Side-chain replacements in a minibinder against a Terriglobus 3-keto-disaccharide hydrolase domain-containing protein

Target sequence: MFCKNRITFALTAALLATSAAAVAQAPPAAAAPNPLQAGFQRIGTPPPMNNFADNTGFTPLFDGTLKGFSYDPALWNIQDGAIHLTATCEKPTGTVYAVSTAGEFGDFVLKYEMKGTGNINGGMQFRSYITSDSNVTGGPKMVPAPRPAAPPRPAAAGAAAPRAPRPAACATPGTAPSKESQAKYDMAGPQADFDQANHYSGMFYEQSGRAVIATPGYSMYADATGSWAMAQIADKATHDSWFHKDDWNQFVVVALGHSVSIYMNGHLVTQIVDIDPKYFRAAGKIGVESESFGDLWVRNISIKKL

Starting binder, 75 residues: MEDFKMVRIVYEDNRITVTPIDDDDDDAEVTLPTDDDNDLIIVDITDDPDDNTLTVIFRDRDGNETTVTFRRRRR

Folding the sequences together gives this model.
């Protein structure tokens, strides 16, 4: 009995053989395949970006205090010179935010550091908005989609379930913040993710919108039909090798028009070109997000307008 | 070059739809269930012309993998 969800469908064969000999001899000038026409390509891991310490043209968004943020003081504080949140396994959070009051940003380089413990799932909102704002700028509001019924689980799933239960150490659902806190601080729009398991770190996620639009390790193209995997930047083992477990992870988000690139510890993790006119946001607010349980620390937040 | 292979992935709250696309036919799609707080990520995409297959491997936060394989049948 198969333990994996497999669906086999026959595809039309491609003409891929013509480029295989190019390295052994001078390639025929007409034979190089178009990567999009040759199918999905592995293009190798880009060299790391190693200038995180270069602050030329950057403006700090964090001064060691929360004065530059709009936040729920029951959730957020300062610890060890960083923005901090703690939640327990007995009382985990849902999605909660600390919103920068520095205004809206369009094209930029955004730098910050994050560290976590436990099962923290967090990130940095960019080009985003507060969901209760009556006058949203920078792009469309995220329209909550109806929740479609989950597809039936495969008949073999019960015999060797491909999704093991979460560890029993903490199964308490996250507690939503109060309605008053949600009305003040809830954000929607793009996020560069961070999580303690490094499952999502460096992912392009769209809060209250399209959800995952660019998974870690991939260059993606998004249009009105969905997200298209164009190239692998890094395999999962490589992505795991970049992560600093229980220590500071340095993030850079480069937003330039429809192109967004997300770096972790100097490595490109995720790239997207987003041309979906229903969801693309050209500008918006910056904010810190946290979910689940453990500690989150965020520091050294700075931005350079492009 | 008439044969064009891409993978479209549409994430929703409780499901992922995976569609291999070529020049002439995109009616093959697979829908996988997901949990709200445990999204699948892509960990591999393999186009194997010797086997006439395109394989996408997903992984959840707990390390469980789900494999979707599409097989060519017309050439």
């Amino acid at each position: 009995m198969f333990c994996k969800n497999r669906i086999t469908f026959a595809l039309t064969a491609a003409l891929l053989a013509t480029s295989a000999a190019a390295v052994a001899q001078a390639p025929p000038a007409a034979a190089a395949p178009n990567p999009l026409q040759a199918g999905f390509q592995r293009i190798g891991t880009p060299p790391p970006m190693n200038n995180f310490a270069d602050n030329t043209g950057f403006t700090p968004l964090f001064d060691g205090t929360l004065k530059g943020f709009s936040y729920d003081p029951a959730l957020w504080n300062i610890q060890d010179g960083a923005i901090h949140l703690t939640a327990t396994c007995e009382k985990p959070t849902g999605t909660v935010y600390a919103v920068s009051t520095a205004g809206e940003f369009g094209d930029f380089v955004l730098k910050y550091e994050m560290k976590g413990t436990g099962n923290i799932n967090g990130g940095m909102q960019f080009r985003s908005y507060i969901t209760s704002d009556s006058n949203v700028t920078g792009g469309p509001k995220m329209v909550p989609a109806p929740r479609p019924a989950a597809p039936p689980r495969p008949a073999a799933a019960g015999a060797a379930a491909p999704r093991a239960p979460r560890p029993a150490a903490c199964a308490t659902p996250g507690t939503a913040p109060s309605k008053e806190s949600q009305a003040k601080y809830d954000m929607a729009g793009p996020q560069a993710d961070f999580d303690q398991a490094n499952h999502y770190s460096g992912m392009f996620y769209e809060q209250s919108g399209r959800a995952v639009i660019a998974t870690p390790g991939y260059s993606m193209y998004a249009d009105a039909t969905g997200s298209w995997a164009m190239a692998q930047i890094a395999d999962k083992a490589t992505h795991d090798s970049w992560f600093h477990k229980d220590d500071w992870n340095q993030f850079v988000v480069v937003a330039l028009g429809h192109s967004v690139s997300i770096y972790m510890n100097g490595h490109l993790v995720t790239q997207i070109v987003d041309i979906d006119p229903k969801y693309f946001r050209a500008a918006g607010k910056i904010g810190v997000e946290s979910e689940s349980f453990g500690d989150l620390w965020v520091r050294n937040i700075s931005i350079k307008k492009l | 070059m008439e044969d064009f292979k891409m993978v479209r992935i549409v994430y929703e709250d409780n499901r992922i739809t995976v569609t291999p696309i070529d020049d002439d036919d995109d009616d093959a799609e697979v829908t996988l269930p997901t949990d709200d707080d445990n999204d699948l990520i892509i960990v591999d995409i393999t186009d194997d012309p010797d086997d006439n297959t395109l394989t996408v491997i997903f992984r959840d936060r707990d390390g469980n993998e789900t494999t979707v394989t599409f097989r060519r049948r017309r050439r």

At the starting site, the binder's first strand pairs with a target strand through backbone hydrogen bonds to Ser227 and Ala229. Its fourth strand lies against target Phe40, Arg42 and Tyr218, and its loops reach target Asn119, Arg147, Arg166, Asp195, His199 and Tyr200. All structures and effects on binding described here are computed rather than measured.

The first candidate combines M6Q, R8K and D36P, and the verdict is improved predicted binding over the start. On the binder's first strand, Met6 rests against target Trp228 and Met230. Gln6 keeps the Met230 contact and hydrogen-bonds to the backbone of target Leu36, a plausible benefit of its amide. Binder Lys8 covers target Thr225, Gly226 and Trp228 as the arginine does, while loop position 36 has no stable contact in either form. The pose shifts, taking binder Asp37 out of its salt bridge with target Arg166 and close to the like-charged Glu291. All three replacements pass into the current lead.

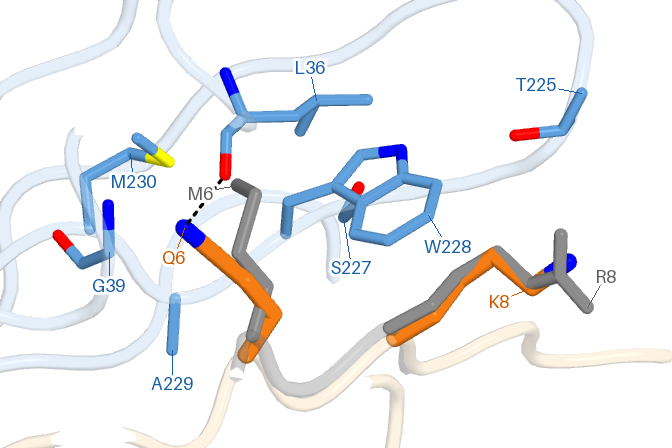
M6Q and R8K near target Leu36, Trp228 and Met230, with old side chains gray, new ones orange and target residues blue. In every panel, a dashed line is a polar contact in that particular model; the text goes by what most predictions agree on, which may be fewer bonds.

The Q6N, K8D and I9V candidate is set against the current lead, and its predicted binding is far inferior. No reliable pose emerges, so any explanation rests on the old contacts. All three replacements shorten first-strand side chains: binder Asn6 may fall short of target Leu36, and Asp8 lacks the long aliphatic stem that lies on target Trp228.

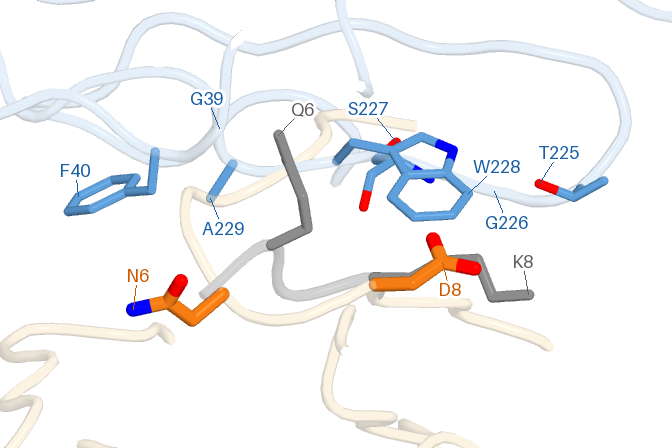
Q6N and K8D laid onto the earlier pose, near target Gly39, Thr225 and Trp228.

Carrying K5V, N38S and N64D, the binder is predicted to bind far worse than the current lead, and it cannot be placed with confidence. Beforehand, binder Lys5 only grazes target Phe40, Asn38 grazes target Arg163 and Tyr200, and Asn64 has no lasting partner. These light contacts do not explain so large a loss.

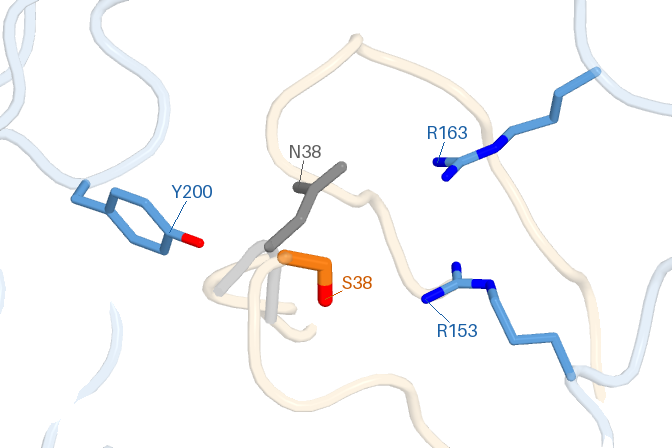
N38S laid onto the earlier pose, near target Arg153, Arg163 and Tyr200.

The verdict on D39P with D47F is improved predicted binding. In a binder loop, Pro39 keeps the aspartate's backbone hydrogen bond to target Tyr200, loses the one to His199, and adds packing on Val212. On the binder's fourth strand, Phe47 reaches target Phe40, where Asp47 has no regular contact. Both replacements trade a charge for nonpolar surface, which may suit these hydrophobic neighbors. Binder Lys5 and Asp13 also gain backbone hydrogen bonds with target Phe40 and Pro146, respectively, and binder Asp37 leaves target Glu291. Both replacements are kept, though their contributions cannot be separated.

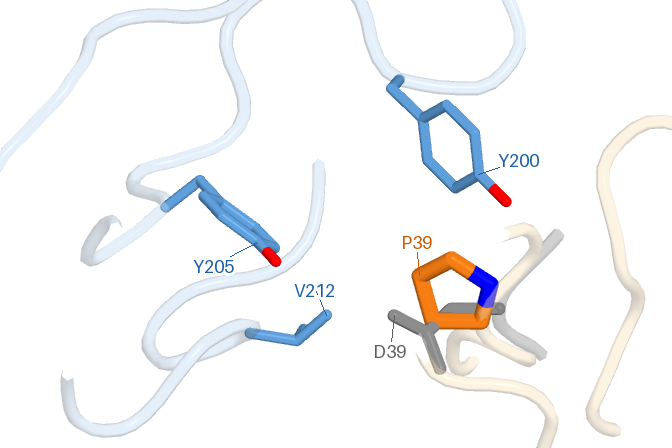
D39P with target Tyr200, Tyr205 and Val212.

Set against the current lead, the V7I and D60S candidate is inferior in predicted binding. Binder Ile7 retains the backbone pairing with target Ala229 and adds contact with Phe40, but binder Ser60 loses the aspartate's backbone hydrogen bond to target His199. As the pose shifts, binder Ile41 and Ile42 come away from target Val212 and Tyr218. These losses may outweigh the added packing.

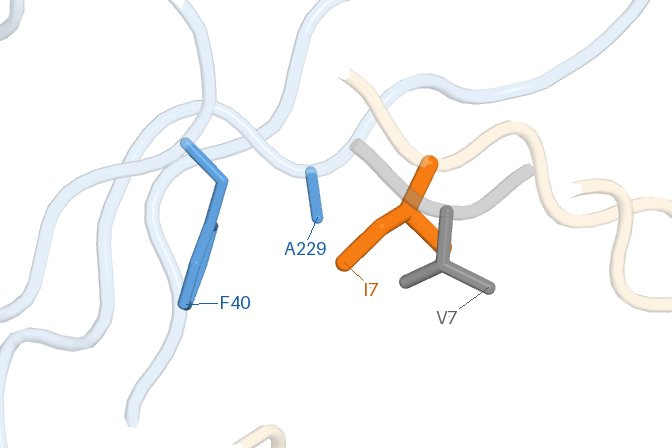
V7I with target Phe40 and Ala229.

With Q6R and R59F, the binder is expected to bind far worse than the current lead. In the lead, binder Gln6 lies against target Gly39, and Arg59, on the fifth strand, meets target His199 through packing and a backbone hydrogen bond. The candidate has no dependable pose. A long cation at 6 or a rigid ring at 59 might fit poorly.

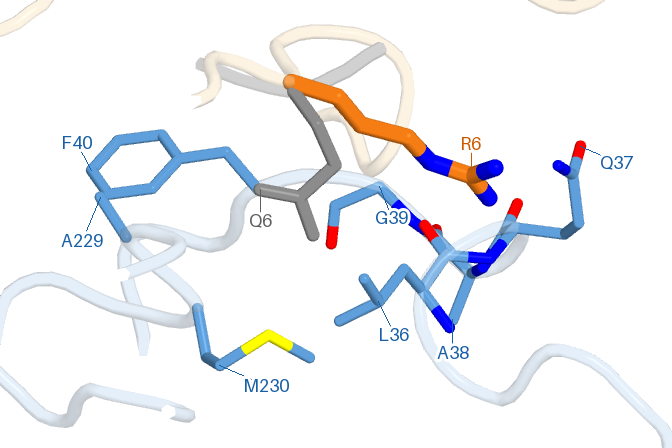
Q6R laid onto the earlier pose, near target Leu36, Gly39 and Met230.

For D13G with R59M, the verdict is improved binding in the prediction. Binder Gly13 gives up the aspartate's salt bridge with target Arg147 and backbone bond with Pro146, while neighboring binder Asn14 gains contact with target Ala150. Binder Met59 preserves the interactions with target His199 and also rests on target Lys236, as binder Val43 now does. A neutral, flexible chain plausibly suits that lysine better than another positive charge, and glycine may let its own loop settle differently. Both replacements join the current lead.

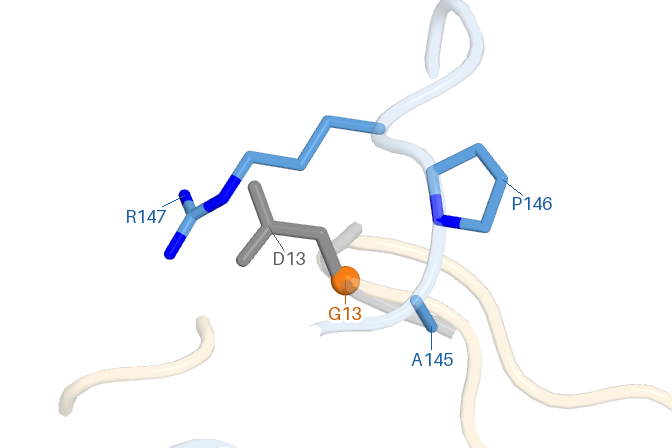
D13G with target Ala145, Pro146 and Arg147.

The I21R, D37N and N38K candidate is compared with the current lead, and its predicted binding is about the same. On the binder's second strand, Arg21 lies on target Trp228 as the isoleucine does. Binder Asp37 is again near target Glu291 in the lead, and Asn37 removes that pairing of like charges. However, binder Lys38 loses the asparagine's hydrogen bond to target Tyr200, and the shifted pose lacks the backbone bond from binder Lys5 to target Phe40. Gains and losses may cancel, and the replacements are not kept.

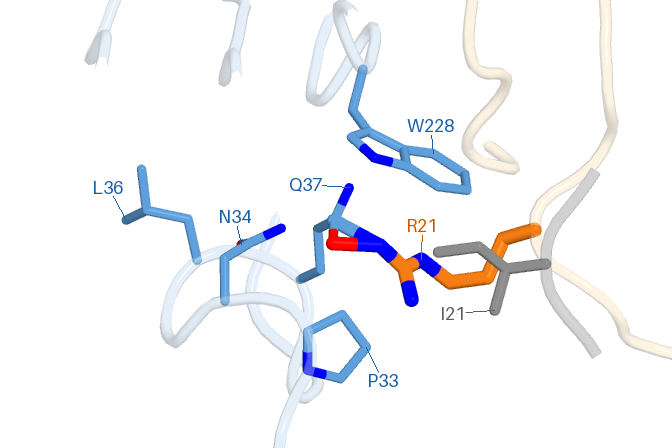
I21R with target Leu36, Gln37 and Trp228.

Carrying K8A, V10T and D44W, the binder is predicted to bind far worse than the current lead, and its placement is uncertain. Binder Ala8 lacks most of the chain that covers target Trp228, and Trp44 cannot reproduce the aspartate's salt bridge with target Arg42. Either seems a likelier cause than replacing binder Val10, which only brushes target Thr225 and Gly226.

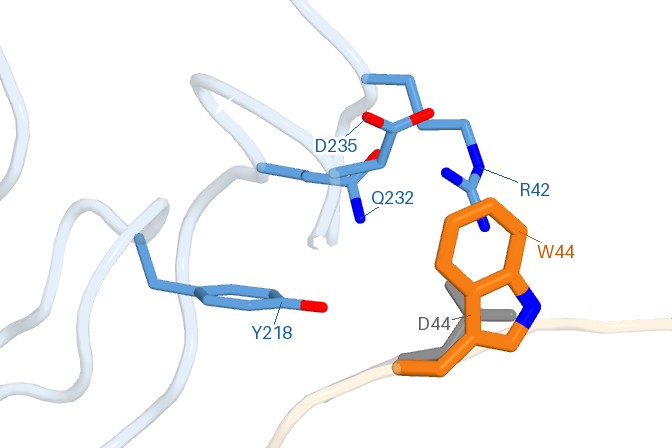
D44W laid onto the earlier pose, near target Arg42, Tyr218 and Gln232.

The verdict on I9L with T34V is reduced predicted binding. Binder Ile9 pairs with the backbone of target Ser227, whereas Leu9 pairs with target Ala229, taking the place of binder Val7. The strand thus slips in register, and binder Gln6 loses its hydrogen bond to target Leu36. Binder loop position 34 goes from no settled contact to a faint one with target Pro148. Leucine lacks isoleucine's strand-favoring beta branch, which may contribute to the slip.

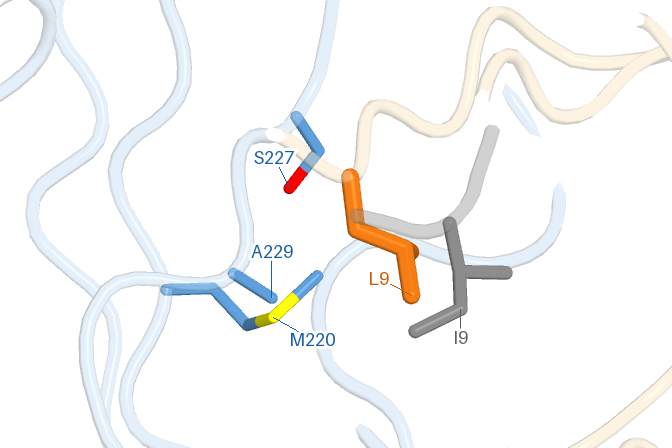
I9L with target Met220, Ser227 and Ala229.

A candidate pairing I9L with D37N is set against the current lead, and its computed binding is inferior. Here binder Leu9 stays paired with target Ser227, and Asn37 removes the charge near target Glu291. Yet binder Lys5, Gln6 and Asp44 lose their polar links to target Phe40, Leu36 and Arg42, respectively. Leu9 is the shared suspect in this candidate and the previous one, although it is not tested alone.

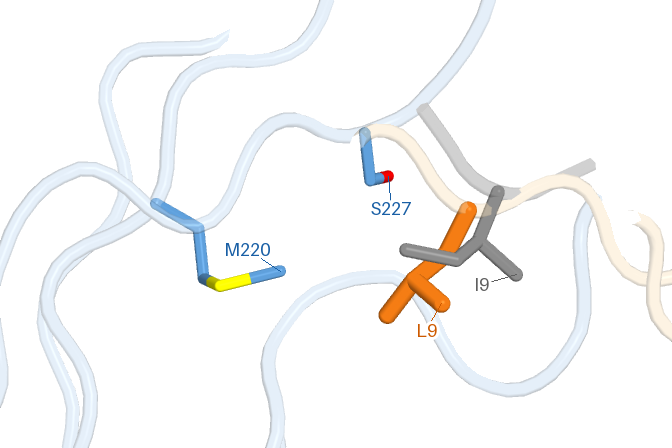
I9L with target Met220 and Ser227.

Bearing K5E, Y11D and I45L, the binder is expected to bind far worse than the current lead. Binder Asp11 keeps the tyrosine's contact with target Val212, hydrogen-bonds to its backbone and touches target Ala211. In the shifted pose, however, binder Glu5 loses the backbone bond with target Phe40. Binder Ile45 packs against target Phe40 and Tyr218 and makes a backbone hydrogen bond to Arg42, whereas Leu45 merely skims Tyr218. The salt bridge from binder Asp44 also disappears, suggesting that this whole patch loosens.

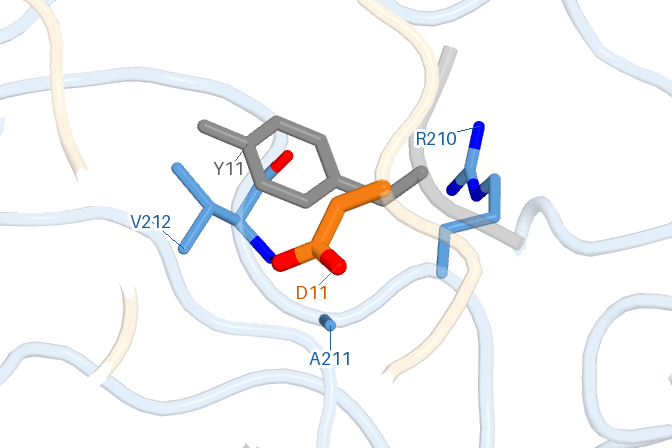
Y11D with target Arg210, Ala211 and Val212.

On K5R, I45V and R61K, the verdict is reduced predicted binding. From a binder loop, Arg61 hydrogen-bonds to target Asn119 and Ile120 and forms a salt bridge with Asp195. Lys61 contacts only target His199 and Tyr200, perhaps because an amine cannot span the partners of a guanidinium group. Binder Arg5 and Val45 also lose hold of target Phe40, and the binder adopts a different pose, so the loss cannot be assigned to one replacement.

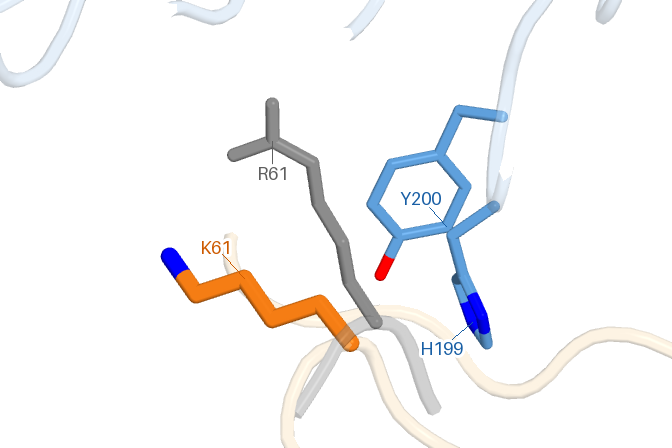
R61K near target His199 and Tyr200, with the earlier binder laid onto the new pose.

The K8W, D44E and D60Y candidate is weighed against the current lead, and its predicted binding is far inferior, with no trustworthy pose. Large rings at binder positions 8 and 60 may crowd target Trp228 and His199. Binder Glu44 keeps its charge, but its extra length could misalign the salt bridge with target Arg42.

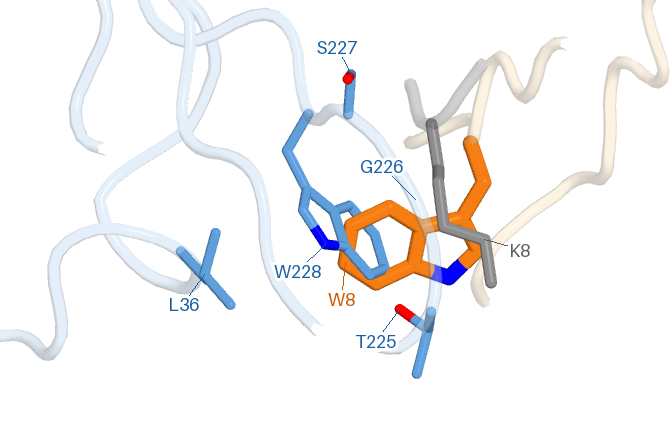
K8W laid onto the earlier pose, near target Thr225, Gly226 and Trp228.

The best design overall is the seventh candidate, which carries M6Q, R8K, D13G, D36P, D39P, D47F and R59M and is predicted to bind far better than the start.

Final sequence: MEDFKQVKIVYEGNRITVTPIDDDDDDAEVTLPTDPDNPLIIVDITFDPDDNTLTVIFMDRDGNETTVTFRRRRR

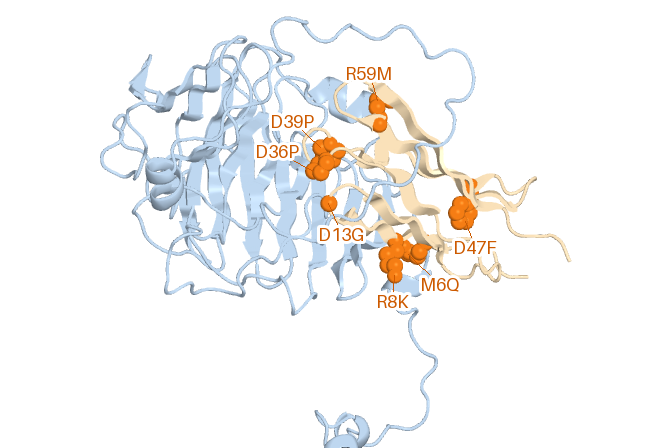
The whole final complex, with the target pale blue, the binder pale orange and side chains that differ from the start as orange spheres.

The predictions favor a binder whose first strand stays in register, with Lys5, Val7 and Ile9 paired to the backbones of target Phe40, Ala229 and Ser227. Along that strand they favor glutamine at 6 to reach target Leu36 and a long, slender side chain at 8 over target Trp228. Nonpolar binder Pro39, Ile41, Ile42 and Ile45 cover target Tyr200, Val212, Tyr218 and Phe40, and neutral Met59 lies against target His199 and Lys236. The apparent polar anchors are binder Asp44, facing target Arg42, and binder Arg61, facing target Asn119 and Asp195.

Because every candidate combines replacements, preferences at single positions remain inferences. With that limit, the predictions disfavor short or bulky residues at binder position 8, leucine or valine at 9 and 45, and replacement of Lys5, Asp44, Asp60 or Arg61. Keeping a side chain's charge or hydrophobicity does not appear sufficient at this site unless its length and shape also fit.